# Fitting a minibinder to a DUF1748 protein

A phenylalanine projects from a helix of the target, a DUF1748-domain-containing protein from saccharomyceta, and side chains from several helices of a 94-residue minibinder gather around it. Every structure and outcome here is a computed prediction, untested by experiment.

Target sequence: MIGRLAHIGFDLVLISGFLAGVKRATGVQPNLDLIENKDVRNYTGKFLGLGEQVLDSSAAFLGSSQFFTRK

Starting binder: SIPELIKALEGILKAIEKIIELLKNGDVDEAKKEIRKTIKENADGSEPIQYLLMFLANTEAELDDPDKSIEAIIMRLIIMRDILKVTIIQIKNN

That phenylalanine is target F18, in a largely hydrophobic site bordered by the target's polar H7, D11 and R24. Each mutant is made from the best binder so far, called the parent, and compared with it.

## Helix 4 and the polar borders

Q: Hypothetically, would I78->E make this binder worse or better at binding the target?

A: Neither, by prediction, so the parent stays. Binder I78, on helix 4, rests against target V40, which glutamate only grazes. This hydrophobic contact seems to matter little by itself.

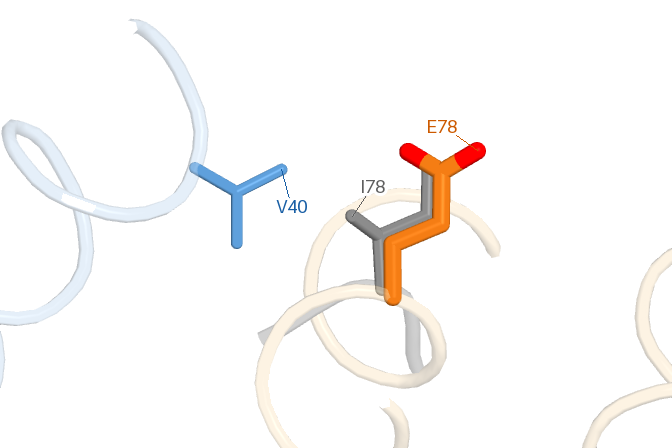
I78->E beside target V40, with the old side chain gray, the new one orange and the target blue. In every panel, a dashed line is a polar contact in that particular model; the discussion ignores those that don't recur across predictions.

Q: How is binding affected by E47->Q + E62->F + D65->E + D82->N?

A: Negatively, in the prediction, and the mutant is dropped. Binder Q47 loses the salt bridge to target R24, E65 loses the hydrogen bond to target H7, and N82 leaves target I35 and V40. Binder F62 still meets target H7. The lost polar pairings are plausible causes, though no mutation is tested alone.

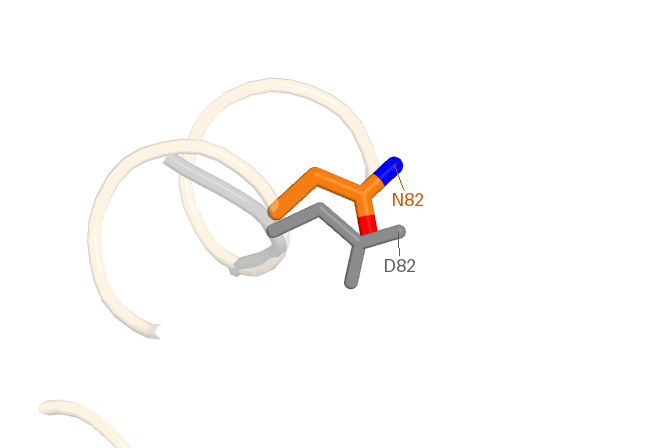
D82->N, with the old binder laid onto the new pose and no target residue near enough to draw.

Q: Is E47->F + E62->H + V86->W + T87->Y an improvement over the parent for binding the target?

A: No, it is a large predicted step backward. In the parent, which stays, binder V86 meets target L34 and I35, while T87 fits against target F18, V22 and P30. Large aromatics may crowd these spots, and binder F47 cannot form a salt bridge with target R24. The mutant cannot be placed reliably, so this remains inference.

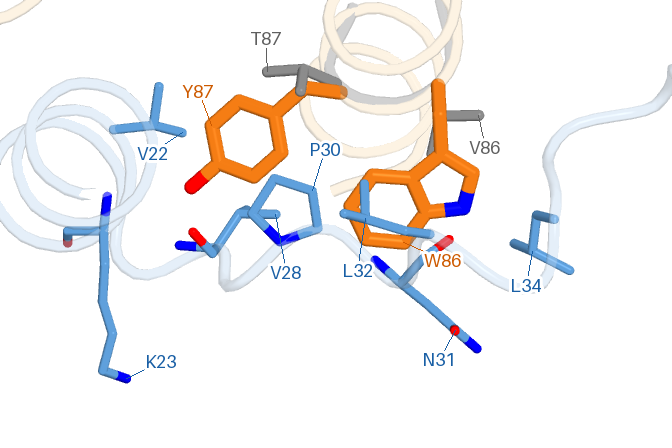
T87->Y + V86->W laid onto the parent's pose, near target V22, P30 and L34.

Q: Compare the I79->M mutant with the parent: which binds the target more tightly?

A: The mutant is predicted to, and it becomes the parent. Binder M79, on helix 4, keeps isoleucine's contacts with target T44 and F47 and adds target Y43. A longer, flexible, unbranched side chain probably fits these aromatic rings better.

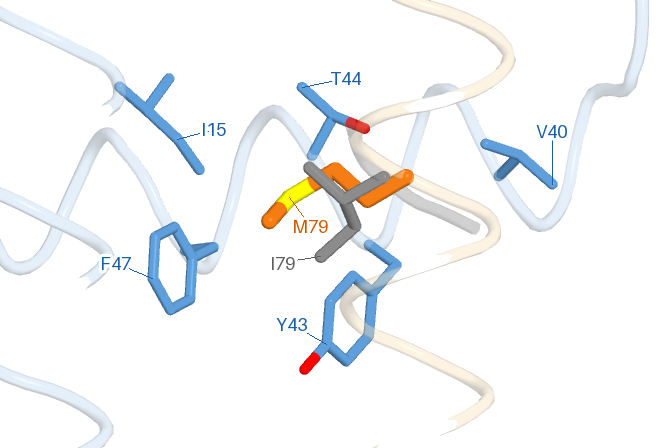
I79->M among target I15, V40, Y43, T44 and F47.

## Helix 3 and the surface around target F18

Q: What does Y51->A + F55->L + D82->Q + V86->Y do to the strength of the complex?

A: It greatly weakens the modelled complex and is discarded. On helix 3, binder Y51 covers target L14, G17 and F18, and F55 covers target D11, L14 and I15. Shrinking both while enlarging binder V86 may spoil the fit, but there is no dependable structure to show how.

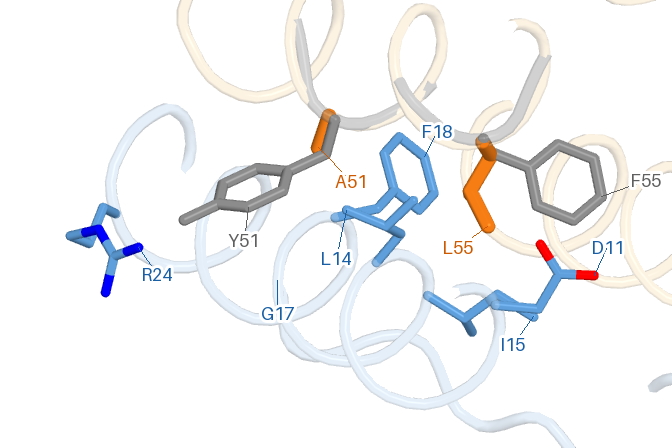
F55->L + Y51->A laid onto the parent's pose, near target D11, L14, I15 and F18.

Q: Does K24->E + L52->P + A61->S + K68->P give better affinity than the parent has?

A: Yes, better predicted affinity, and all four carry forward. Binder P52 touches target F18 as leucine did, S61 still skims target H7, and E24 and P68 make no lasting contact. Binder M79 and I83 gain target I15, while binder F55 loses target L14 and I15. Proline often bends a helix and may shift the packing, but the contacts single out no cause.

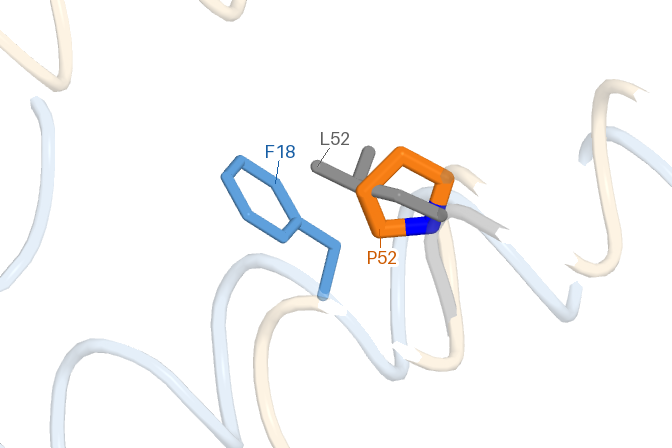
L52->P next to target F18.

Q: Would Y51->N + P52->A + A57->G + I89->F make this binder worse or better at binding?

A: Better, by prediction, making it the new parent. Binder N51 gives up target L14 but keeps G17 and F18, and binder A52 stays against target F18. Binder G57 and F89 lie off the interface. Binder P48 regains target F18, and F55 regains target I15. Alanine may restore a regular helix while staying small, though the four mutations share the credit.

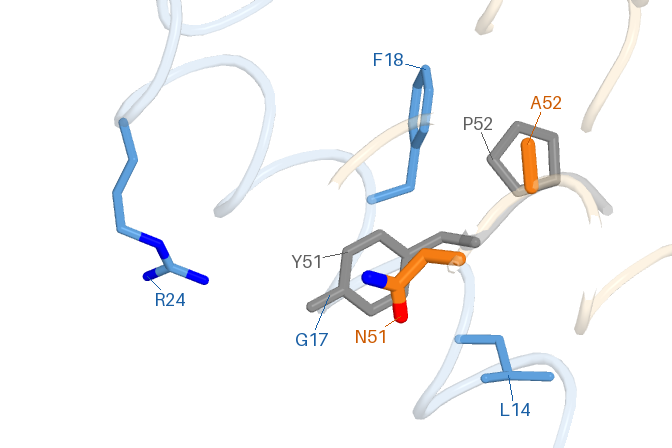
Y51->N + P52->A with target L14, G17, F18 and R24.

Q: How does binding respond to L5->F + A52->N + M79->L + Q90->M?

A: Very negatively, as computed, so the parent stands. Binder L79 trades target Y43, T44 and F47 for I15. Binder M90 loses glutamine's hydrogen bond to the backbone of target N31, and N52 sets a polar amide against target F18. These changes may outweigh the contacts binder F5 makes with target V22 and T26.

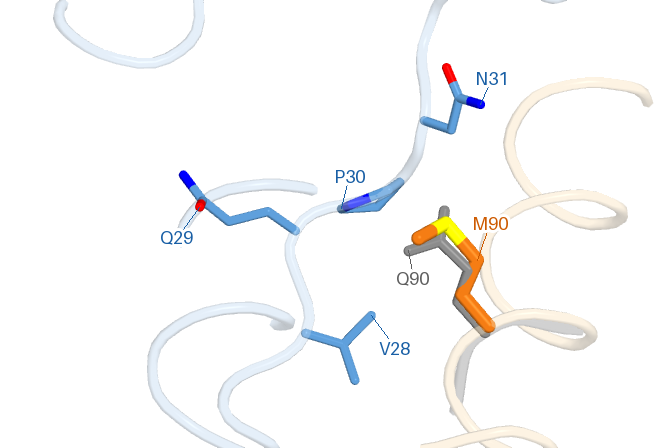
Q90->M near target V28, Q29, P30 and N31, with the old binder laid onto the new pose.

Q: Is E47->K + P48->R + I78->K + D82->H an improvement over the parent?

A: No, predicted binding falls sharply, and it is set aside. Binder K47 loses the bridge to target R24, and R48 meets target A25 in place of F18, G21 and V22. Positive charges near target R24 probably compound the lost packing. On helix 4, binder K78 only brushes target V40, while H82 keeps aspartate's contacts.

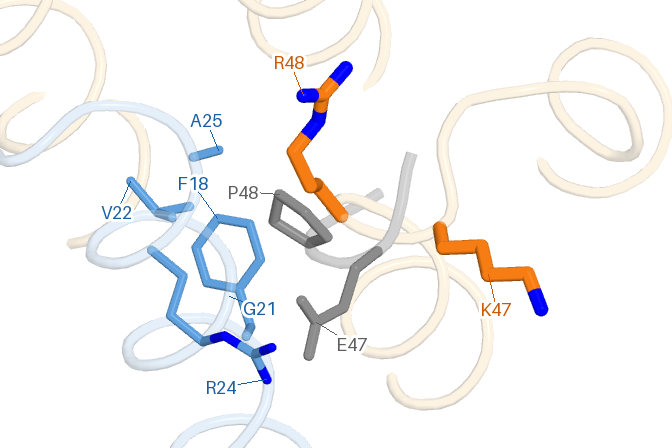
P48->R + E47->K facing target F18, G21, V22, R24 and A25.

Q: Which binds more tightly, M54->N + E62->D + M80->Q + L84->S or the parent?

A: The parent is expected to, and it stays. Binder Q80 largely withdraws from target I15 and F18, as S84 does from target F18, while binder N54 puts a polar group on target L14. Binder D62 no longer has its charge close to target D11, but any relief seems too small to offset poorer hydrophobic cover.

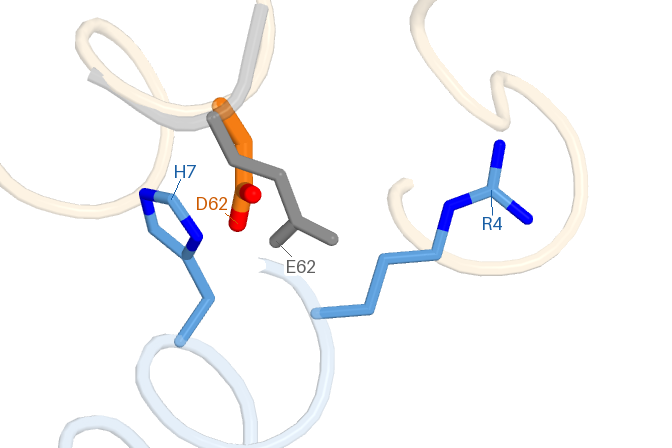
E62->D beside target R4 and H7.

Q: What does L5->G + E47->A + N51->Y + S61->E do to the strength of the complex?

A: It weakens it in the prediction and is not kept. Binder Y51 recovers target L14, but A47 loses the salt bridge to target R24. Binder E61 still only skims target H7, and G5 may loosen helix 1. The missing bridge is a reasonable suspect, although position 47 never changes alone.

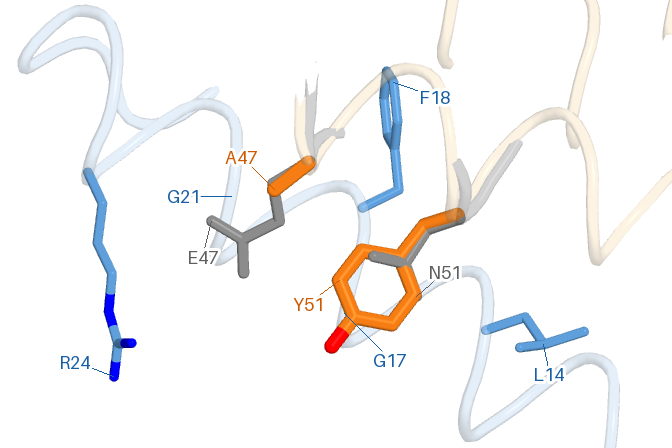
N51->Y + E47->A with target L14, F18 and R24.

## Helix 4 against target Y43 and T44

Q: Does S61->D + D65->E + I78->A + M79->R give better affinity than the parent has?

A: No, far poorer predicted affinity, so the parent remains. Arginine brings a charge to where binder M79 lies against target Y43, T44 and F47, and the hydrogen bond from binder D65 to target H7 may also suffer. The mutant's placement is too uncertain to confirm either idea.

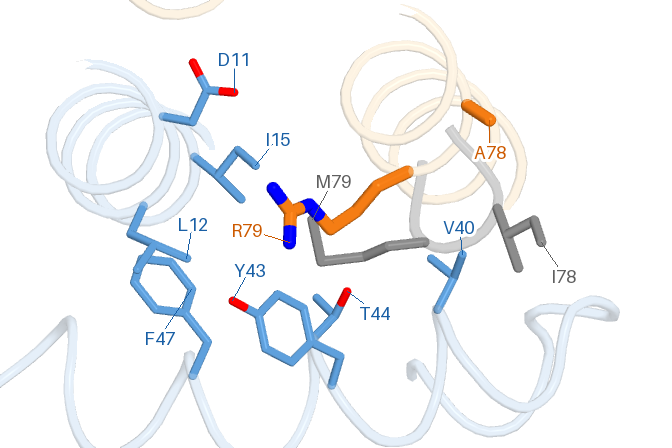
M79->R + I78->A with target I15, V40, Y43, T44 and F47.

Q: Hypothetically, would L5->G + L9->M + M75->F + I83->F make binding worse or better?

A: Much worse, as modelled, and none is kept. Binder F83 holds target L32 and T44 but swaps F18 for I15, which binder M80 loses. Binder M9 and F75 keep their positions' partners. The bulky ring at 83 may disturb the central packing, and G5 may again destabilize helix 1.

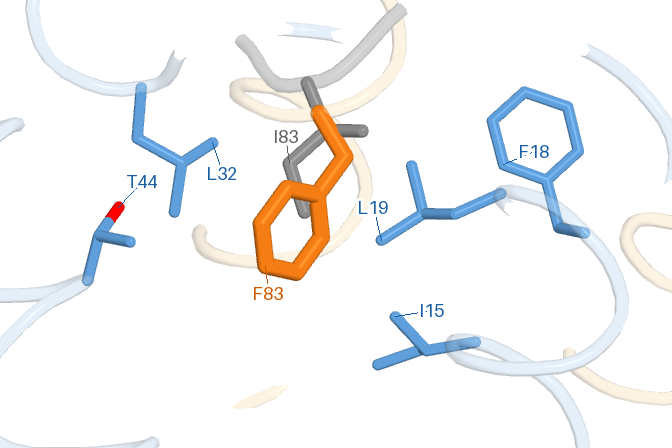
I83->F among target I15, F18, L19, L32 and T44.

## Helix 1 and the loop before helix 4

Q: How is binding affected by G11->A?

A: It isn't, really, in the prediction, and the parent stays. Alanine generally suits a helix better than glycine, but neither engages the target from this spot on binder helix 1.

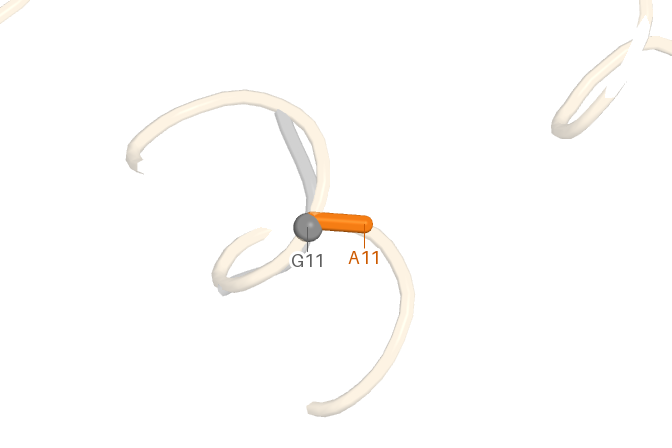
G11->A, with no target residue near enough to draw.

Q: Is K7->R an improvement over the parent for binding?

A: No, it is predicted to be on par and is not adopted. The swap preserves a positive charge on binder helix 1, where neither side chain has a consistent target partner.

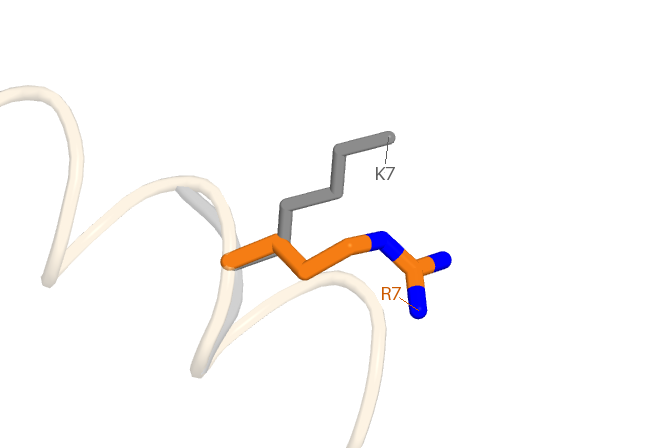
K7->R, with no target residue close enough to show.

Q: Compare S69->D with the parent: which binds the target more tightly?

A: Neither; they look equivalent in the prediction, and the parent is retained. Binder S69, in a loop, has no stable partner, whereas aspartate forms a salt bridge with target R4. Water may compete with this peripheral pairing, so a new contact need not bring a gain.

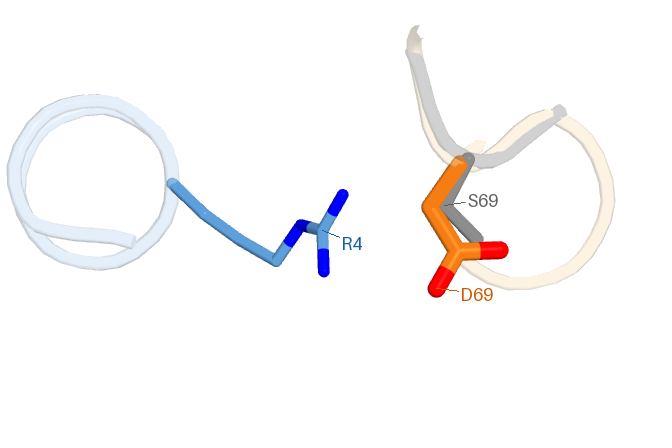
S69->D beside target R4.

## The whole interface

The best design, predicted to bind far better than the start, carries K24->E + Y51->N + L52->A + A57->G + A61->S + K68->P + I79->M + I89->F.

Final binder: SIPELIKALEGILKAIEKIIELLENGDVDEAKKEIRKTIKENADGSEPIQNALMFLGNTESELDDPDPSIEAIIMRLIMMRDILKVTIFQIKNN

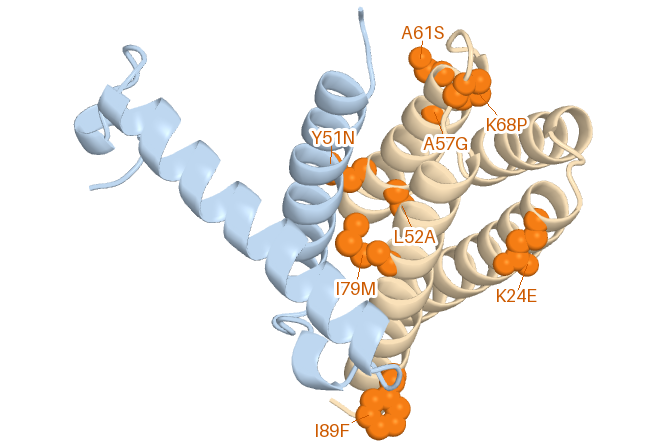
The final complex, with the target pale blue, the binder pale orange and side chains that differ from the start as orange spheres.

The predictions favor close, mostly nonpolar cover for target F18, supplied by binder P48, A52, M80, I83, L84 and T87, with N51 alongside and F55 over target I15. They favor flexible, hydrophobic methionine at binder position 79, facing target Y43, T44 and F47, the only gain traced to a single mutation.

At the borders, the favored designs keep polar partners: acidic binder E47 for target R24, binder N58 and D65 for target H7, basic binder R76 for target D11, and binder Q90 for the backbone of target N31.

The warnings come from combined mutations and are less certain. On the binder, the predictions disfavor aromatic bulk at 83, 86 and 87, polar replacements at 80 and 84, positive charge at 47, 48 and 79, and shrinking 51 and 55 together.